Substitutions in a nanobody against an endonuclease

Our target is an endonuclease, or possibly one domain of it: MSETPWWLYLLDCDGRLYTGISTDPQRRYQEHLSGGPKGARFTRAATQVSLLWSAEIGDRSLALRAEHRLRKLPRTRKLAVIEASLDGPAIKTLLSL

Our starting binder is a nanobody of 118 residues: QVQLVETGGGLVQPGGSLKLSCAASGSSISRYSMGWYRQAPGKQRELVATMTRRGIILSEDSVKGRFTISRDNAKNTVYLQMNSLKPEDTAVYYCNARPPYRLGLQYWGQGTQVTVSS

Co-folded model of the target and the binder:
């Protein structure tokens, strides 16, 4: 009935923050994490990836705009978004969307 | 679990000031990112300002310089000082608490009405 909403999310990748969008942030996180056999990936551990935060945004066009604006925020502001656990309406307001 | 009760709303003329209070019980506000949201009639709830446990403030552009969020951990209370009020600030104001790193978990007060009318 409704189209599947797009989400905005933040990952920690070896201490660096990665901004992305997806219709399923948990699945996308697992794809970032594994890329192949999960156990072998962790043993070869070149990259440590954690899903820190996600929020439902809406359609793809809105999610792309949200992604662009979030990516431009300083690291300290991205960390504050995570710590405050902002939901979709809150992050859209913060990003003036 | 934390319970939140807002007070301090009312009717005020444009250009006026109000200070909202959010008294918390059941848990210390020091455990949460504390925030203020508002909902005008017929509109979606929107973020006004939030403060992380470390004191970093995020606020929407339309209230910067006019509204100040603060907390008093000893009184377990969060405040929103609202200055230079405009008719577009008319809304029900809600206090919000979010534990860190618990996606989707948040606690709300019942709200307090702020009406700015000439």
């Amino acid at each position: 009935m409704s189209e599947t909403p797009w989400w905005l999310y933040l990952l920690d990748c070896d201490g660096r923050l990665y901004t992305g969008i997806s219709t399923d942030p948990q699945r996308r996180y697992q794809e970032h994490l594994s890329g192949g056999p999960k156990g072998a990936r962790f043993t070869r551990a070149a990259t440590q990836v954690s899903l820190l935060w996600s929020a439902e945004i809406g359609d793809r066009s809105l999610a792309l705009r949200a992604e662009h604006r979030l990516r431009k925020l300083p690291r300290t502001r991205k960390l504050a978004v995570i710590e405050a656990s902002l939901d979709g309406p809150a992050i859209k307001t913060l990003l003036s969307l | 679990q934390v319970q939140l009760v807002e007070t301090g709303g009312g009717l005020v003329q444009p250009g006026g000031s109000l200070k909202l209070s959010c008294a918390a019980s059941g848990s210390s506000i020091s455990r949460y990112s504390m925030g203020w949201y508002r909902q005008a009639p017929g509109k979606q709830r929107e973020l006004v300002a939030t403060m992380t446990r470390r004191g970093i403030i995020l606020s929407e552009d339309s209230v910067k310089g006019r509204f100040t969020i603060s907390r008093d951990n000893a009184k377990n209370t969060v405040y929103l000082q609202m200055n230079s009020l405009k008719p577009e600030d008319t809304a029900v104001y809600y206090c919000n608490a979010r534990p860190p790193y618990r996606l989707g978990l948040q606690y709300w007060g019942q709200g307090t009405q702020v009406t700015v009318s000439s």

The site lies near the target's C-terminus. A helix presents Arg77, Ala80, Val81, Glu83 and Ala84, a loop runs through Ser85, Leu86 and Asp87, and a second helix brings Ala90, Thr93 and Leu94, with Ser96 just beyond. The nanobody meets the first helix mainly with CDR1 and CDR2, the loop with CDR3, and the second helix largely with its framework. Numbering is sequential along each chain and follows no antibody scheme.

All the structures and binding effects here are computed estimates, and it would take experiments to confirm them. In each round, a script alters the best design so far, which we call the incumbent, and we compare the variant with it.

Round one is S59M, in CDR2, and by the model the chance of binding stays about the same. The binder's Ser59 only grazes the target's Leu94, and methionine does no more. The longer, greasier side chain apparently finds nothing extra to grip, and we keep the starting design.

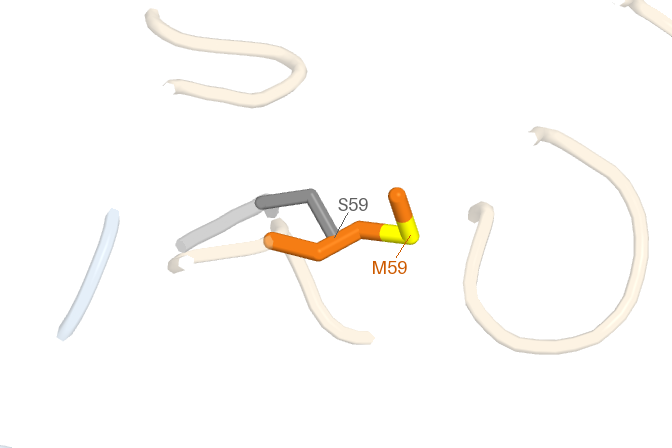
S59M, with no target residue near enough to draw; in the close-ups the old side chain is gray, the new one orange and target residues blue. Throughout, dashed lines are the polar contacts of just the one model drawn; some don't hold up in repeat predictions, and the text doesn't count them.

Round two tries R53I, also in CDR2, and the variant is predicted to be about as likely to bind as the incumbent. The binder's Arg53 forms a salt bridge with the target's Glu83 and hydrogen-bonds to it through its backbone. Isoleucine keeps only a faint touch. We might expect that loss to cost something, and the contacts do not explain why it doesn't. Arginine stays.

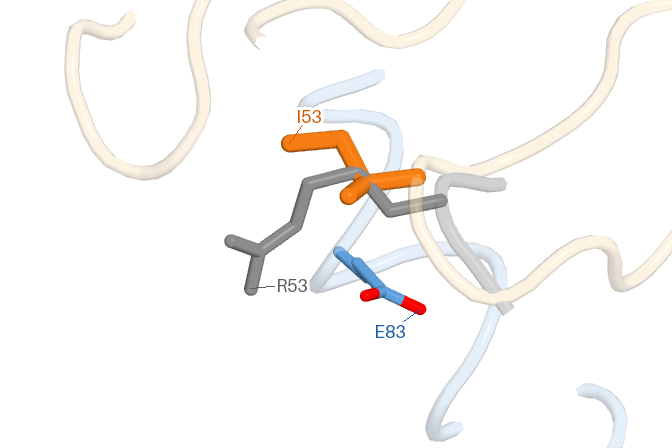
R53I beside the target's Glu83.

In round three, I57T+P100E leaves the modelled prospects of binding essentially unchanged. In CDR2, Thr57 keeps the hydrogen bond that Ile57 makes to the target's Arg77, a backbone bond that needs no particular side chain. In CDR3, Pro100 just brushes the target's Glu83 and Ser85, whereas Glu100 rests against Glu83, putting negative charges close together. Meanwhile the binder's Thr52 gains a hydrogen bond to Glu83, and its Arg53 loses the backbone bond there. Gains and losses may cancel, and neither substitution is kept.

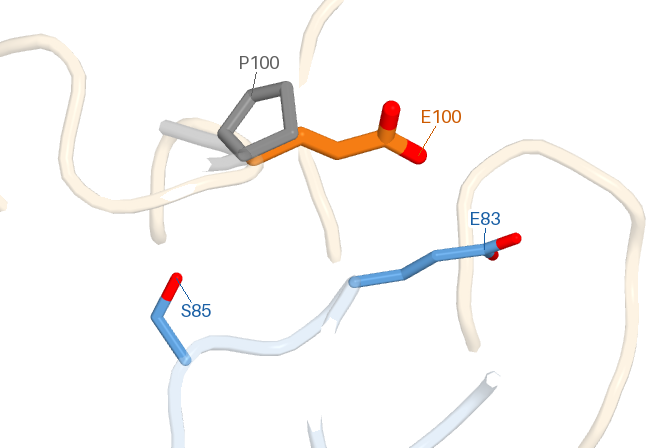
P100E with the target's Glu83 and Ser85.

Round four brings S33M+T52Y, which the model finds less likely to bind. In the incumbent, Ser33 of CDR1 hydrogen-bonds to the backbone of the target's Glu83 and sits against Ala84, while Thr52 of CDR2 lies on the target's Ala80 and Glu83. The variant cannot be placed on the target reliably, so there are no new contacts to read. Both side chains grow where the binder is close to the helix, which suggests crowding, but this round cannot divide the blame. We drop the pair.

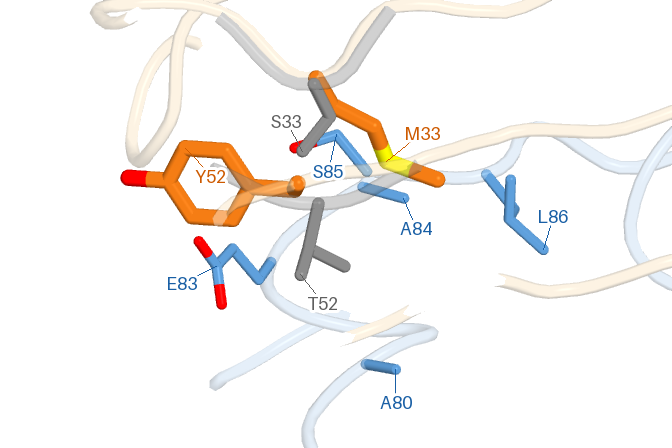
S33M+T52Y laid onto the earlier design's pose, with the target's Ala80, Glu83, Ala84, Ser85 and Leu86.

Round five is Y101R, in CDR3, and binding looks neither more nor less likely to the model. The binder's Tyr101 leans on the target's Ile82, while arginine gives that up and only skims the target's Ser85. The aromatic contact seems to contribute little, and the incumbent stands.

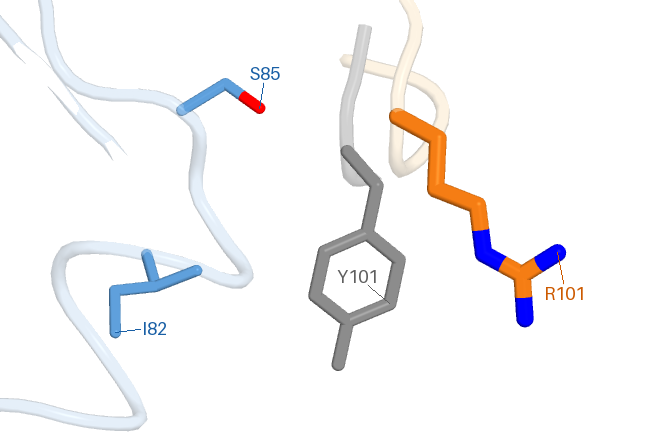
Y101R with the target's Ile82 and Ser85.

With S33G, in round six, the model judges binding less likely. Glycine removes the binder side chain that bonds to the target's Glu83 and touches Ala84, and no dependable binding position emerges. It may leave a gap or make CDR1 too flexible. Serine remains.

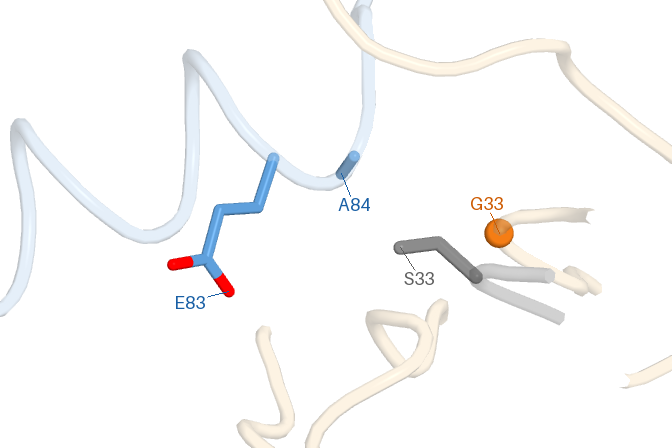
S33G with the target's Glu83 and Ala84.

Round seven takes S33M alone, and this variant is less likely to bind, by the model. Serine's contacts with the target's Glu83 and Ala84 give way to an uncertain docking, so methionine is enough to do harm without the tyrosine of round four. Taken with glycine, it suggests a pocket that needs filling but has little room. We set it aside.

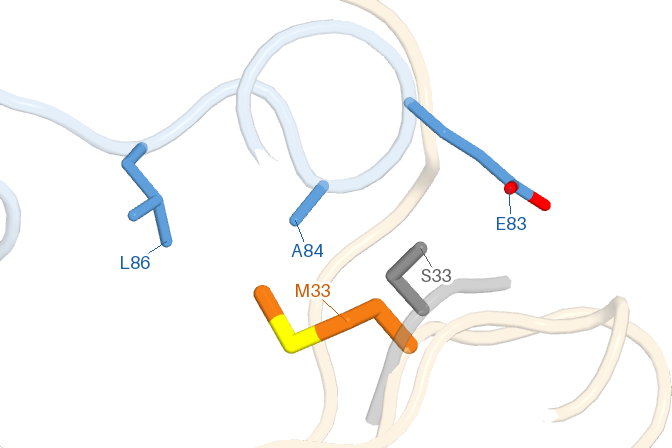
S33M with the target's Glu83, Ala84 and Leu86.

Round eight is R98S, in CDR3, and the model rates it more likely to bind. The binder's Arg98 lies across the target's Ala84, Ser85 and Leu86, hydrogen-bonds to the backbone of Ser85, and forms a salt bridge with Asp87. Serine trades all of that for a hydrogen bond to the backbone of Ala84. Why would that help? Backbone carbonyls at the end of a helix are often free to accept a bond, and a short side chain may reach one while letting the binder settle closer. R98S joins the incumbent.

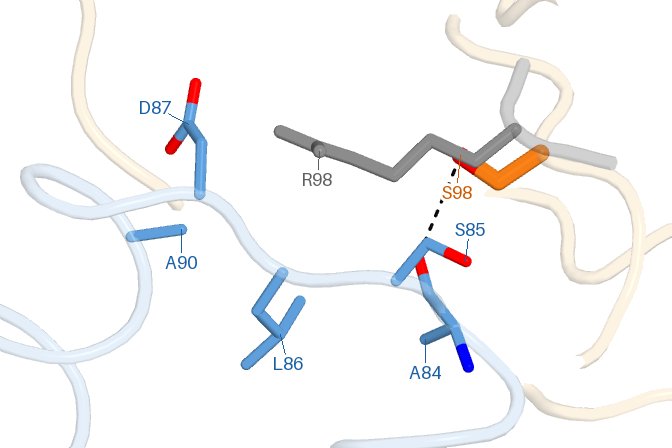
R98S with the target's Ala84, Ser85, Leu86, Asp87 and Ala90.

In round nine, S59I+L103P makes binding more likely in the model. The binder's Ile59 grazes the target's Leu94 just as serine does. In CDR3, Leu103 has no consistent target contact in this incumbent, and Pro103 only brushes the target's Ser85. The binder's Ser33 also loses its hydrogen bond to the Glu83 backbone. These contacts do not account for the gain. Proline might stiffen CDR3, or isoleucine might steady its strand, but we cannot credit either alone. Both are carried forward.

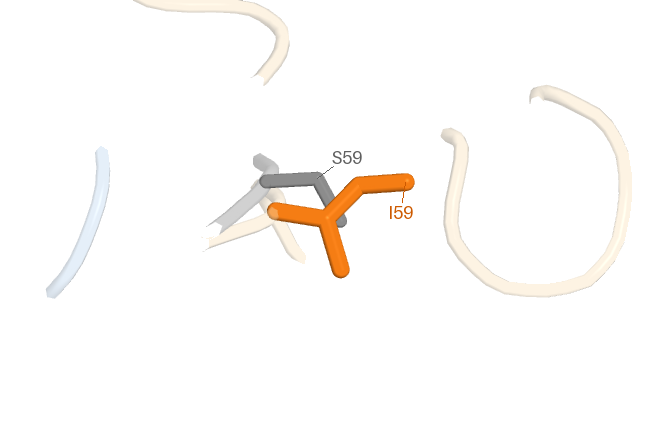
S59I, with no target residue near enough to draw.

Round ten tries R53L, and the predicted likelihood of binding falls sharply. The binder's Leu53 keeps the backbone hydrogen bond to the target's Glu83 and lies against it, but cannot form the salt bridge. The missing charge is a tempting explanation, yet isoleucine lacks it too and is tolerated in round two. Perhaps the salt bridge matters more in the present incumbent, though these rounds cannot separate that from side-chain shape. We keep arginine.

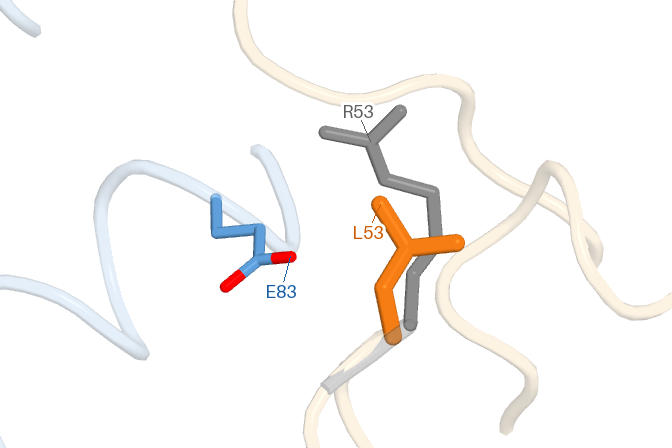
R53L beside the target's Glu83.

Round eleven is S33A, and by the model the variant is more likely to bind. The binder's Ser33, without its hydrogen bond since round nine, now only rests on the target's Ala84. Alanine nestles against both Glu83 and Ala84. A plausible reading is that it sheds a hydroxyl with no partner on the target, while keeping the methyl that glycine lacks and avoiding methionine's bulk. Ala33 enters the incumbent.

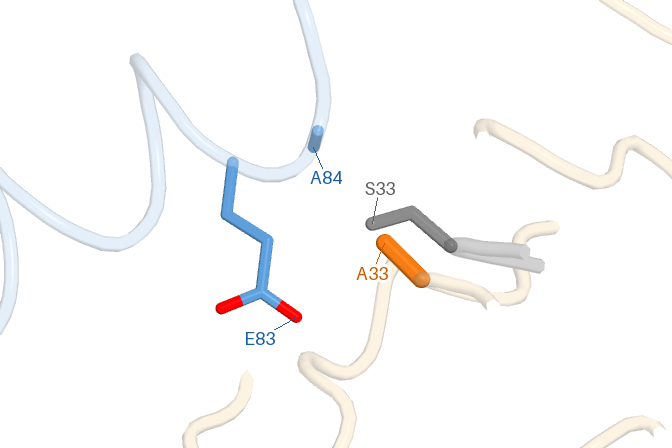
S33A with the target's Glu83 and Ala84.

In round twelve, S98R gives a design that the model considers far less likely to bind. The binder's Ser98 touches the target's Ala84 and bonds to its backbone, whereas arginine returns to the Ser85 backbone and the Asp87 salt bridge. The binder's Leu58 picks up the target's Leu86, and its Tyr101 gains a backbone bond to Ser85. But the target's Glu83 loses its contact with Ala33, and both the salt bridge and the backbone bond from Arg53. It appears that arginine at 98 engages the loop at the expense of the helix, a poor exchange. Serine stays.

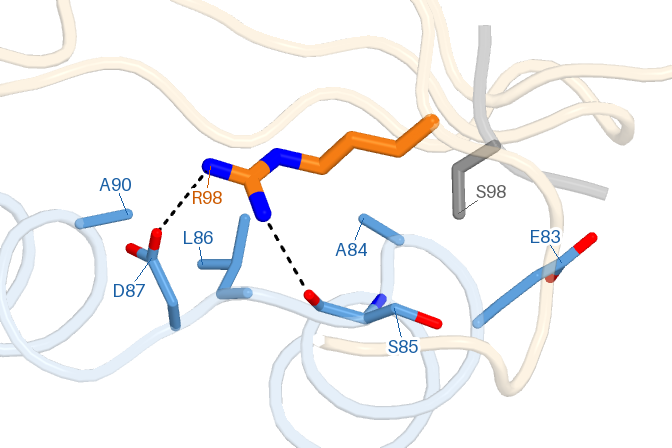
S98R with the target's Glu83, Ala84, Ser85, Leu86, Asp87 and Ala90.

Round thirteen combines A33R+S98W, and binding becomes much less likely according to the model. The binder's Ala33 and Ser98 both fit against the target's Ala84, and with large residues in their places no trustworthy complex is predicted. Crowding would agree with the other results at both positions, although we cannot tell what each substitution costs. Both are discarded.

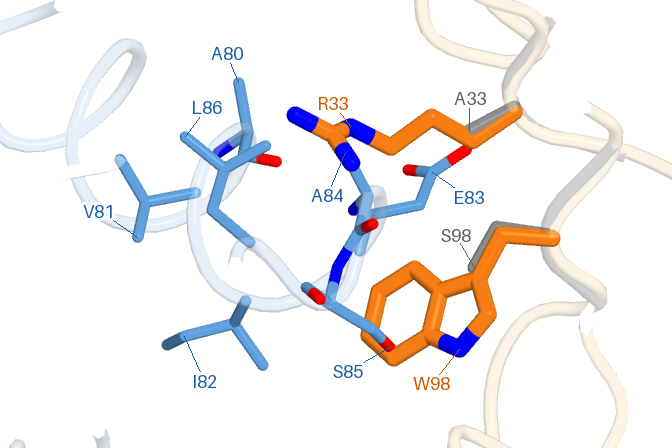
A33R+S98W laid onto the earlier design's pose, with the target's residues from Ala80 through Leu86.

Round fourteen is R53N, which lowers the modelled likelihood of binding. Asparagine is polar but short and uncharged, and in place of arginine's salt bridge and backbone bond it makes only glancing contact with the target's Glu83. The loss spreads: the binder's Ala33 leaves Glu83, and its Ser98 loses its hold on the target's Ala84. In this incumbent, Arg53 seems to help seat the neighboring contacts, and it is retained.

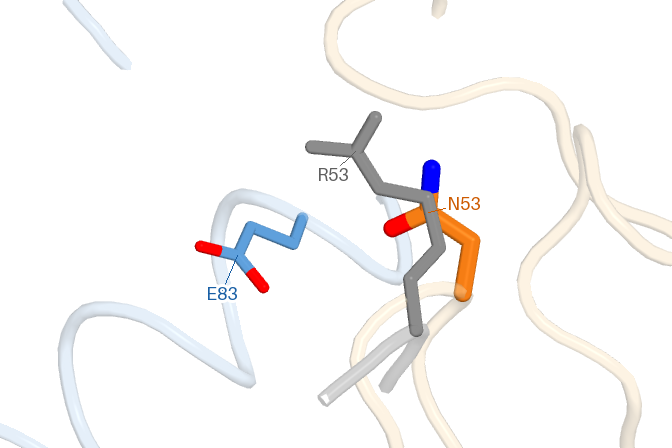
R53N beside the target's Glu83.

For round fifteen we have I56V, in CDR2, and the model says binding is more likely. Valine is one carbon smaller than isoleucine and rests on the same target residue, Ala80. The visible difference is nearby, where the binder's Arg53 now also lies against the target's Glu83. The trim may let CDR2 fit the helix more snugly. Val56 is carried forward.

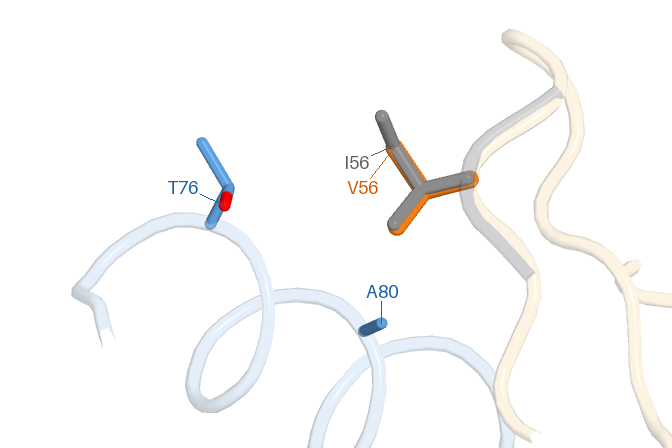
I56V with the target's Thr76 and Ala80.

Round sixteen is T50R, in CDR2, and the result is far less likely to bind, by the model. In the incumbent, Thr50 sits on the target's Ala84. Arginine touches Ala84 and Leu86 and bonds to the backbone of Ala84 and Ser85, but the whole binder shifts. Its Tyr37 gains a hydrogen bond and packing with the target's Asp87, and its Thr52 moves from Ala80 onto Ala84. The target's Glu83 loses its contact with Ala33 and the backbone bond from Arg53. As in round twelve, a long side chain seems to gain the loop by unseating the helix contacts. We keep threonine.

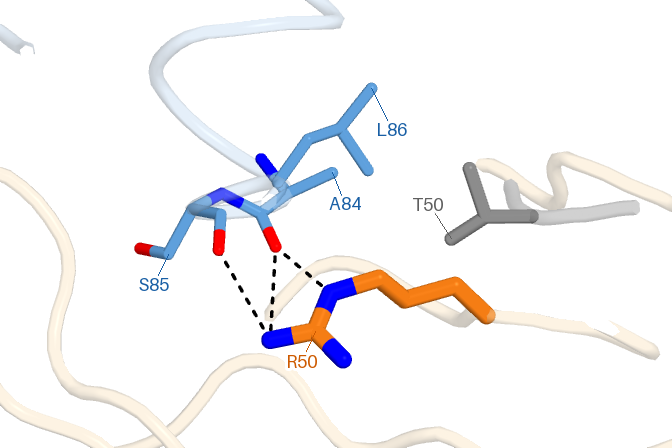
T50R with the target's Ala84, Ser85 and Leu86.

The best design overall is the one from round fifteen, carrying S33A+I56V+S59I+R98S+L103P. The model places it confidently and finds it far more likely to bind than the starting nanobody.

Here is its sequence: QVQLVETGGGLVQPGGSLKLSCAASGSSISRYAMGWYRQAPGKQRELVATMTRRGVILIEDSVKGRFTISRDNAKNTVYLQMNSLKPEDTAVYYCNASPPYRPGLQYWGQGTQVTVSS

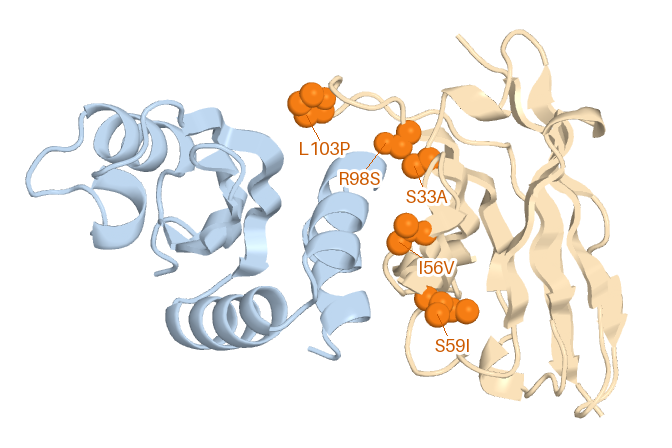
The final complex, with the target pale blue, the binder pale orange and the side chains that differ from the start as orange spheres.

So what does this target want? The predictions favor a close fit around its Ala80, Glu83 and Ala84, made with compact side chains. On the binder, that means alanine at 33, threonine at 50 and 52, valine at 56, and serine at 98, whose hydroxyl can bond to the Ala84 backbone and, in the final design, to Ser85. Arginine is favored at 53, facing the target's Glu83, at least in the later designs.

Around that center, the binder's Leu58 covers the target's Arg77, Ala80, Val81 and Leu94. Its framework Tyr37 and Leu47 rest on Ala90, Glu60 lies on Thr93, and Asp61 bonds to Ser96, though no round tests these positions. Ile59 and Pro103 are favored as a pair, for reasons the contacts leave open.

The predictions argue against glycine at the binder's position 33, against leucine or asparagine at 53, and against bulky side chains at 33, 50 or 98. They also disfavor reaching for the target's Ser85 to Asp87 loop when that loosens the hold on Glu83, however attractive the new hydrogen bonds and salt bridge may look.